An arginine juts from a strand of ApaG, a protein from Alphaproteobacteria, with a second arginine right beside it. Around this positive pair lie a lysine, several glutamines and stretches rich in glycine and proline. This surface is the target, and the binder is an antibody Fv.

Target sequence: MYSQTTRDIEVTVKPFYLDDQSSPGDNHFVWAYRVRIVNKGSRTVQLLRRHWVITDAIGRVQEVKGPGVVGEQPVLRPGDAYEYTSGTPLPTPSGIMVGTYEMEDEDGSAFDIAIPAFSLDSPHEKPRLN

Starting design: VH: QVQLQESGPGLVKPSETLSLTCTVSGFSVIFQDLHWVRQAPGKGLEWLGVILEILNSLYNTPFTSRLTISVDTSKNQFSLKLSSVTAADTAVYYCARSLDDALAHWGQGTLVTVSS VL: EIVLTQSPDFQSVTPKEKVTITCRASQSVSKYLHWYQQKPDQSPKLLIKHATTLESGIPSRFSGSGSGTDFTLTINSLEAEDAATYYCQQTHRGPPTFGQGTKLEIK

Predicted starting complex, target first:
């Protein structure tokens, strides 16, 4: 489990490899990731946008920027938590994800919060050689 | 080169389901924000919805009960189904890919006419 | 839903003129306002993203300005091929929305 706090907003991520949705023989590997966002601050915020950077095992990088998460732009009052699960396929048996959420405070000011970098691991990874 | 192309029947009867497929090349449908936009004859652009990841979609409010957007990663395609169509659903339908929010790549569009 | 209102709806223009099209949002869309050009019987084409950023391959006579609720697309020294309908689009909040369009014709 990976966790990071930015401006009193805690982002926690737990990735899961999905055996039943993956096809290693076709270079198709699928993970789910569960994200929990907790507003530990004193001000209401709204999540507006996500930015993901995904790097596969051979160093290819993909970015996704867009509004919301899972089709929502949740408002988090002090003490509120929001949890969602989403997924990503890769053409390699491992990779790394990292990103940010763009938030908006009560005054309409935008700021970013960090999503902790996390690894996408699978049983099909090659052993590391020295 | 990046290319998107819509395909499907050009004529659909009222109350039936409109079904379109967008075939893409030059990029994988994996990990993309993929959209459908339509334009009634002589009218402006109307955003219908987006598929964000293989598990998630967002639809424009009037279509939440009638619209499904899905992706087929093995065929590098994504699709639109709009149920219970009426003459008001007659339009040119575009598939599109957004990069950094903006709709950077568009298909050529396909006219779908809803008529008996 | 954020409503985008473009002005004018229609304009007949002479080549080499400076043309200005406006887009006003019903509430702030920050910088997340994009401009598209659509020629007759063609797909829309992205011109400007994030209010001011010119898309690759778009002529430098096109520019965008504004933030929040008031945005402007400017065509410096209009050319005949710029006859088209222009749309703004917001992607800041809720479902993306388009303006109603501005049609430019060449005299």

All structures and binding outcomes here are computed, and none has been checked by experiment. Residues are numbered sequentially along each chain, not by an antibody scheme. Each mutant is made from, and compared with, the best design so far, called the working design.

Mutant 1. After heavy-chain F31H and N56W, does the binder bind the target more or less avidly?

Result: Far less avidly, the prediction suggests. In the starting design, F31 in CDR-H1 rests against target W52, I54, V64 and T88, while N56 in CDR-H2 touches target V70 and hydrogen-bonds to S86. The mutant cannot be placed reliably, so its contacts are unknown. Histidine may suit that patch poorly, or tryptophan may be too bulky for the asparagine's place.

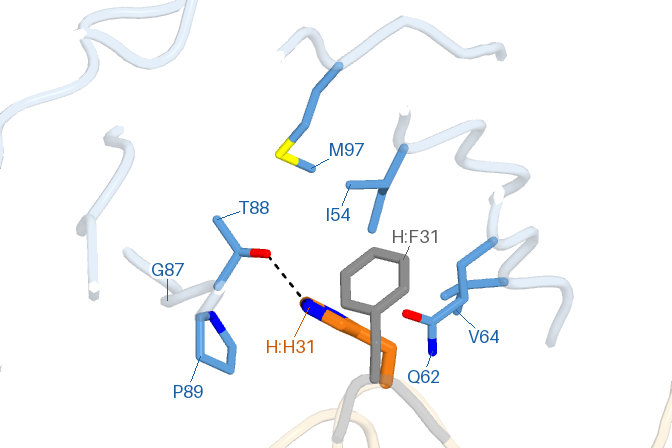
Heavy-chain F31H near target I54, V64 and T88, with the old side chain gray, the new one orange and target residues blue. These views use one predicted model apiece and draw its polar contacts as dashes; some don't hold up in repeat predictions, and the text doesn't count them.

Mutant 2. Can the variant with heavy-chain F31G and I54N out-bind the working design?

Result: No, it is predicted to fall far short. Glycine removes the ring that covers the patch around target V64, and asparagine replaces a CDR-H2 isoleucine that only grazes target V30. No dependable bound structure emerges. An empty space and a floppier CDR-H1 are plausible costs, though I54N may share the blame.

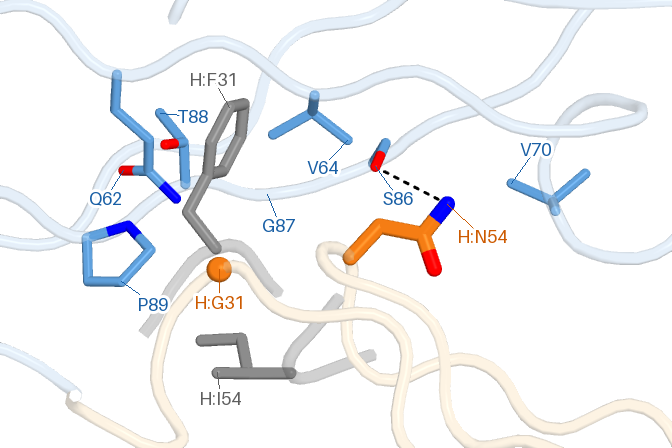
Heavy-chain F31G and I54N with target V64, G87, T88 and P89.

Mutant 3. Is heavy-chain E53D with L55T an upgrade?

Result: No, a predicted downgrade. In CDR-H2, E53 forms a salt bridge with target R50 and a hydrogen bond to target S86, against which L55 also lies. Aspartate keeps the charge with less reach, and threonine offers less nonpolar surface. How this mutant sits on the target is uncertain, so contacts cannot say which change matters.

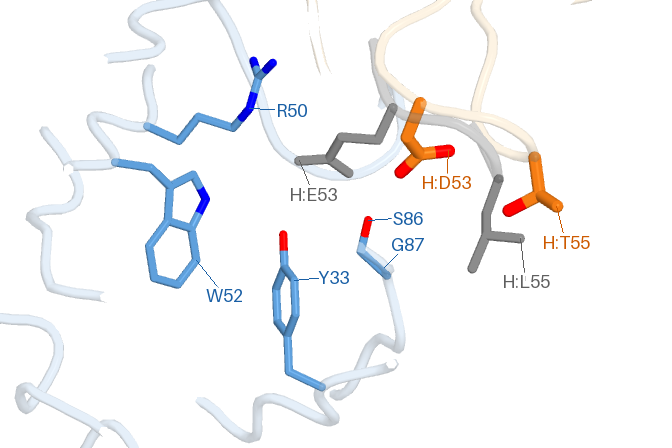
Heavy-chain E53D and L55T, laid onto the earlier design's pose, near target R50, S86 and G87.

Mutant 4. Would heavy-chain D101Q with light-chain T91V help or hurt the interaction with the target?

Result: Hurt, and badly, by prediction. Both original residues hold target R49: D101 in CDR-H3 by a salt bridge, and T91 in CDR-L3 by a backbone hydrogen bond. The mutant's placement is unresolved. Removing a negative charge opposite the arginine is a likely cost, but it cannot be separated from the valine's effect.

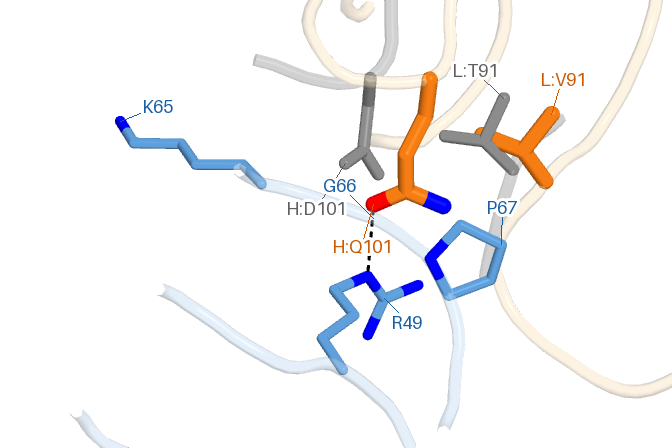
Heavy-chain D101Q and light-chain T91V beside target R49, K65 and P67.

Mutant 5. After heavy-chain F31N and E53D, is the target bound more or less avidly?

Result: Far more avidly, according to the model. N31 trades the phenylalanine's nonpolar contacts for hydrogen bonds to target Q62 and T88. D53 gives up the salt bridge to target R50 but keeps the hydrogen bond to S86 and settles against it. Elsewhere, heavy-chain I54 meets target T88, and heavy-chain D100 loses its packing against target K65.

A small amide, able to donate and accept hydrogen bonds, may suit the polar edge of this patch better than a ring does. Neither edit is tested alone, however, and E53D also appears in the unsuccessful mutant 3. Both edits enter the working design.

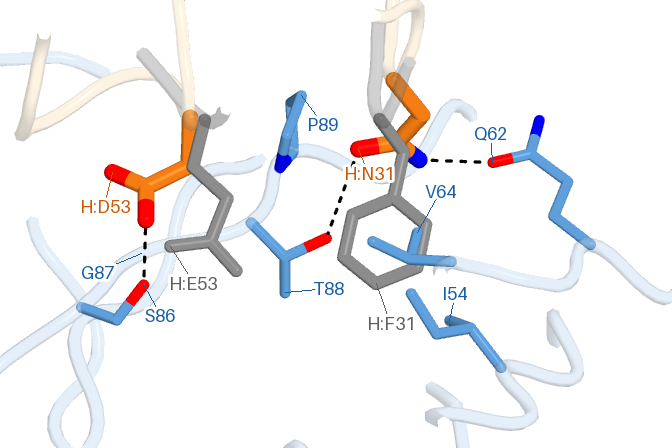
Heavy-chain F31N and E53D with target Q62, S86 and T88.

Mutant 6. Can the variant with heavy-chain N56S and light-chain H92M out-bind the working design?

Result: No, its computed binding falls far short. In the working design, N56 lies against target V70 and hydrogen-bonds to the backbone of T85, whereas serine scarcely reaches V70. M92 retains the histidine's backbone hydrogen bond to target Q73 and adds contact with L48. That addition apparently cannot repay what the shorter serine loses.

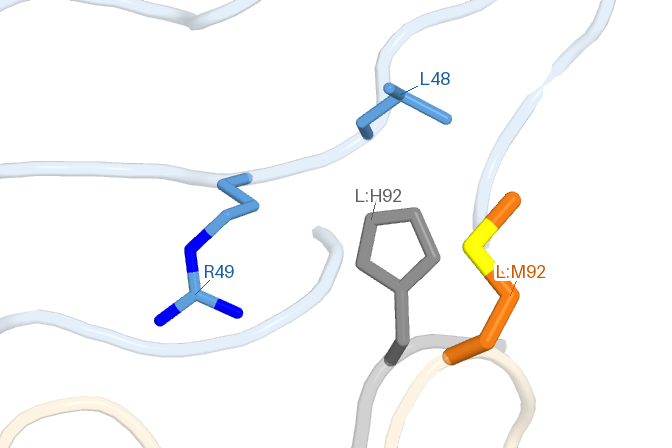
Light-chain H92M near target L48 and R49.

Mutant 7. Is heavy-chain L52I with light-chain T91P an upgrade?

Result: No, it is modelled as a downgrade. Isoleucine touches target V70 as leucine does. T91 by now only brushes target R49 and P67, and proline brushes just P67, while light-chain H92 gains contact with target L48 and R49. These contacts do not explain the loss. Proline's restricted backbone or isoleucine's branching near the backbone might strain a loop.

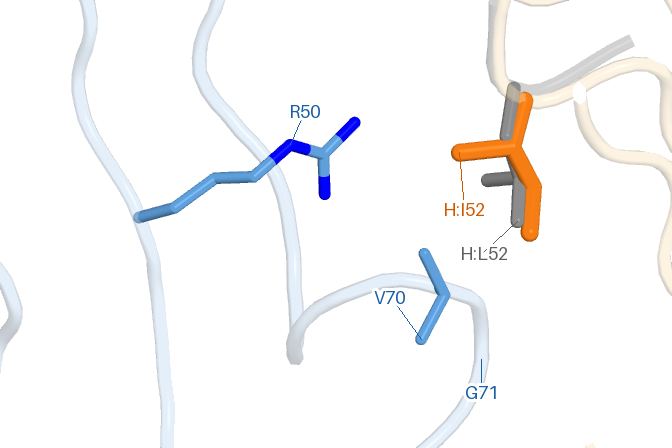
Heavy-chain L52I near target R50, V70 and G71.

Mutant 8. Would light-chain R93K and G94V help or hurt the interaction?

Result: Help, the prediction says. Position 93 exchanges a salt bridge with target E104 for a hydrogen bond to Q46. V94 keeps the glycine's backbone hydrogen bond to target Q73 and now fits against P67, G71 and Q73. Covering this surface with a nonpolar side chain is a plausible source of the gain, though the lysine may contribute. Both edits are carried forward.

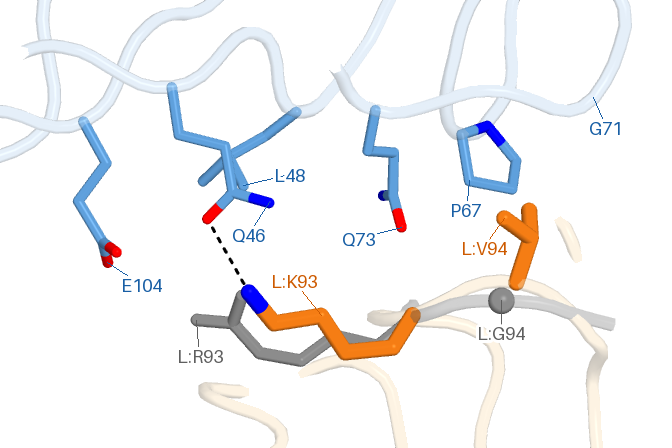
Light-chain R93K and G94V with target Q46, P67, G71, Q73 and E104.

Mutant 9. After heavy-chain L58S and light-chain T91D, does the binder hold on more or less avidly?

Result: More avidly, it seems from the model. Where threonine only skims target R49, D91 makes a salt bridge and a backbone hydrogen bond to it. S58 gives up most of the leucine's contact with target G71. Among other shifts, heavy-chain D101 gains a salt bridge to target K65, and the heavy-chain I30 backbone bonds to target Q62. Better charge pairing may outweigh the lost packing. The working design takes both edits.

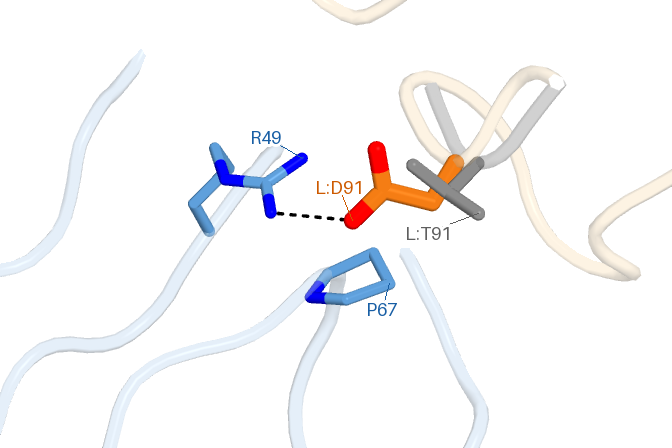
Light-chain T91D beside target R49 and P67.

Mutant 10. Can the variant with heavy-chain D53L and D100Q out-bind the working design?

Result: No, it is expected to trail by a wide margin. D53 hydrogen-bonds to target S86 and the backbone of G87, while leucine merely leans on G87. Q100 loses the aspartate's salt bridge to target K65, and heavy-chain D101 lets go of that lysine too. New bonds elsewhere, including one from heavy-chain N56 to target S86, seem insufficient to replace the acids.

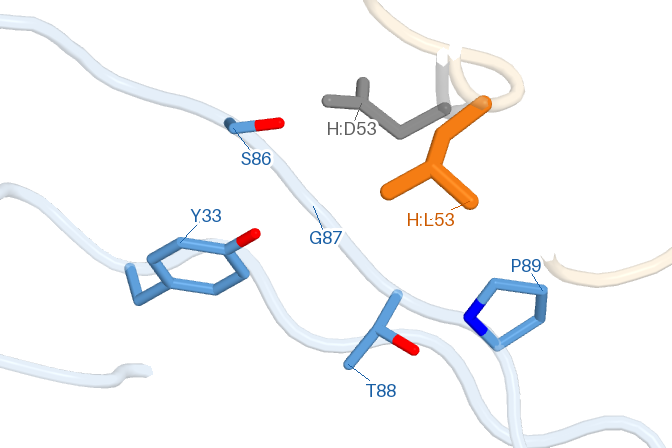
Heavy-chain D53L near target S86, G87 and T88.

Mutant 11. Is heavy-chain I30Y with light-chain K93T an upgrade?

Result: No, more of a sidegrade in predicted binding. Y30 preserves the isoleucine's contacts with target Q62 and P89, spreads onto H28, L90 and P91, and hydrogen-bonds to H28. T93 loses the lysine's hydrogen bond to target Q46 and hardly meets Q73. A gain and a loss may cancel, or both may be minor. Neither edit is kept.

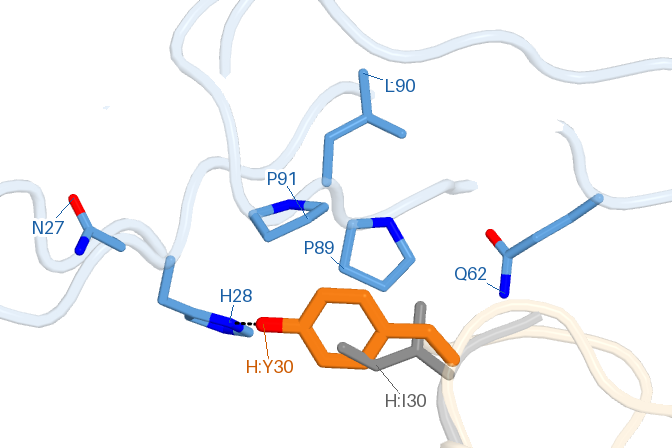
Heavy-chain I30Y with target H28, P89, L90 and P91.

Mutant 12. Would heavy-chain N31S and L55T help or hurt?

Result: Hurt, as modelled. N31 hydrogen-bonds to target Q62, T88 and the backbone of P89, but serine makes only glancing contact with Q62 and V64. T55 has no lasting contact where leucine covers target S86 and G87. The heavy-chain I30 backbone also loses its bond to target Q62. Both replacements look too short, and L55T is again part of a losing pair.

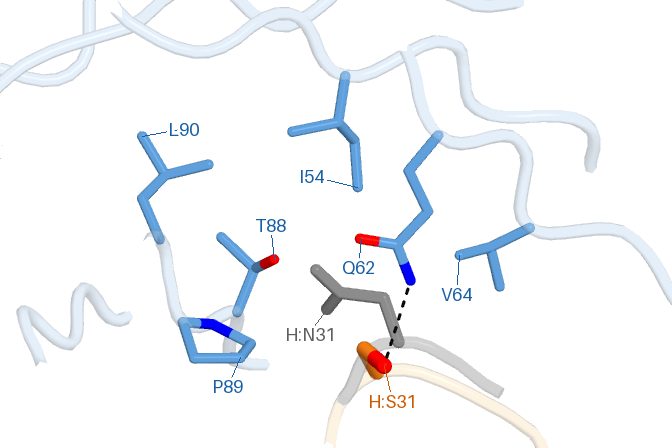
Heavy-chain N31S near target Q62, V64, T88 and P89.

Mutant 13. After heavy-chain L52R and L55Y, does the binder bind more or less avidly?

Result: Far less avidly, by prediction. R52 gives up the leucine's contact with target V70 and, although it hydrogen-bonds to the backbone of P67, brings a positive charge close to R50. Y55 keeps contact with target S86 and G87 and adds L18, while heavy-chain D101 loses its salt bridge to target K65. Repulsion between the arginines is a likely cause, though the tyrosine's bulk may matter too.

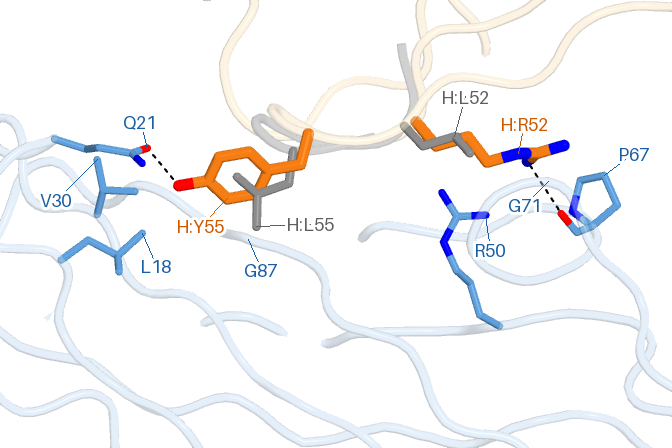
Heavy-chain L52R and L55Y with target L18, R50, P67 and G87.

Mutant 14. Can the variant with light-chain K93R and V94L out-bind the working design?

Result: No, the two tie in computed binding. R93 keeps the hydrogen bond to target Q46 and adds a salt bridge to E104. L94 retains the valine's contacts and extends to target G71 and E72. Against this, heavy-chain D101 loses its salt bridge to target K65, which may offset the additions. The working design stays as it is.

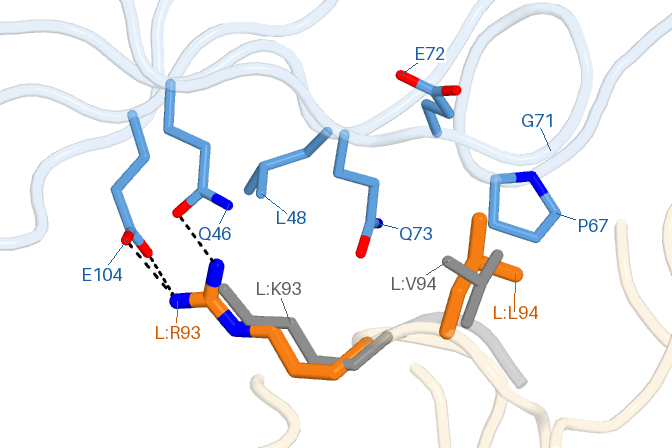
Light-chain K93R and V94L with target Q46, G71, E72, Q73 and E104.

Mutant 15. Is heavy-chain I30F with light-chain V94A an upgrade?

Result: No, a large predicted downgrade. F30 touches target H28 and P89 but lacks the isoleucine's backbone bond to Q62. A94 keeps its backbone bond to target Q73 yet loses the valine's packing against P67 and Q73. Heavy-chain N31, D53 and D101 also shed contacts. Since a ring at position 30 is tolerated in mutant 11, the small alanine is the likelier culprit, though that remains an inference.

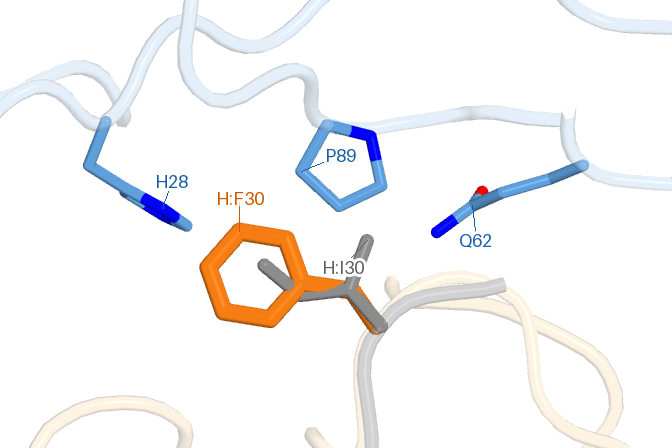
Heavy-chain I30F near target H28, Q62 and P89.

The best design overall is mutant 9, predicted to bind far better than the start. It carries heavy-chain F31N, E53D and L58S, and light-chain T91D, R93K and G94V.

Final design: VH: QVQLQESGPGLVKPSETLSLTCTVSGFSVINQDLHWVRQAPGKGLEWLGVILDILNSSYNTPFTSRLTISVDTSKNQFSLKLSSVTAADTAVYYCARSLDDALAHWGQGTLVTVSS VL: EIVLTQSPDFQSVTPKEKVTITCRASQSVSKYLHWYQQKPDQSPKLLIKHATTLESGIPSRFSGSGSGTDFTLTINSLEAEDAATYYCQQDHKVPPTFGQGTKLEIK

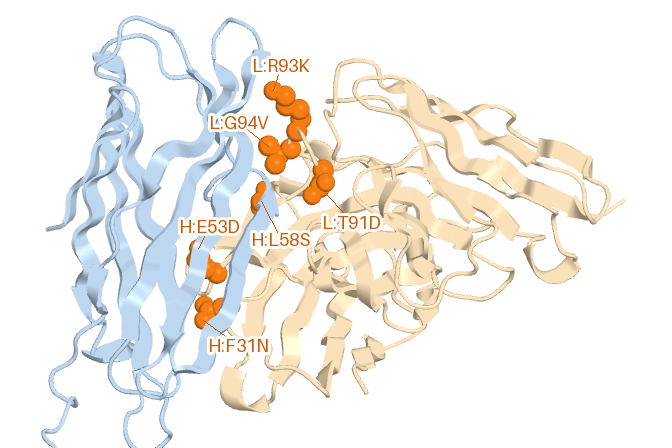
The final complex, with the target pale blue, the binder pale orange and side chains that differ from the start as orange spheres.

The predictions favor a binder that meets this target's positive charges with acids: heavy-chain D33 at target R50, light-chain D91 and heavy-chain D101 at target R49, and heavy-chain D100 and D101 at target K65. They also favor compact hydrogen-bonding side chains, with heavy-chain N31 facing target Q62 and T88, and heavy-chain D53 and N56 along target T85 to G87.

Nonpolar packing comes from heavy-chain L52 on target V70, heavy-chain I54 and L55 around target G87, and valine or leucine at light-chain 94 over target P67 and Q73. Heavy-chain 30 and light-chain 93 appear to allow some variety.

Because the edits come in pairs, warnings about single positions are provisional. Still, the predictions argue against placing a positive charge near target R50, neutralizing the CDR-H3 acids, or shrinking heavy-chain N31, L55, N56 or light-chain V94 until they no longer reach their partners.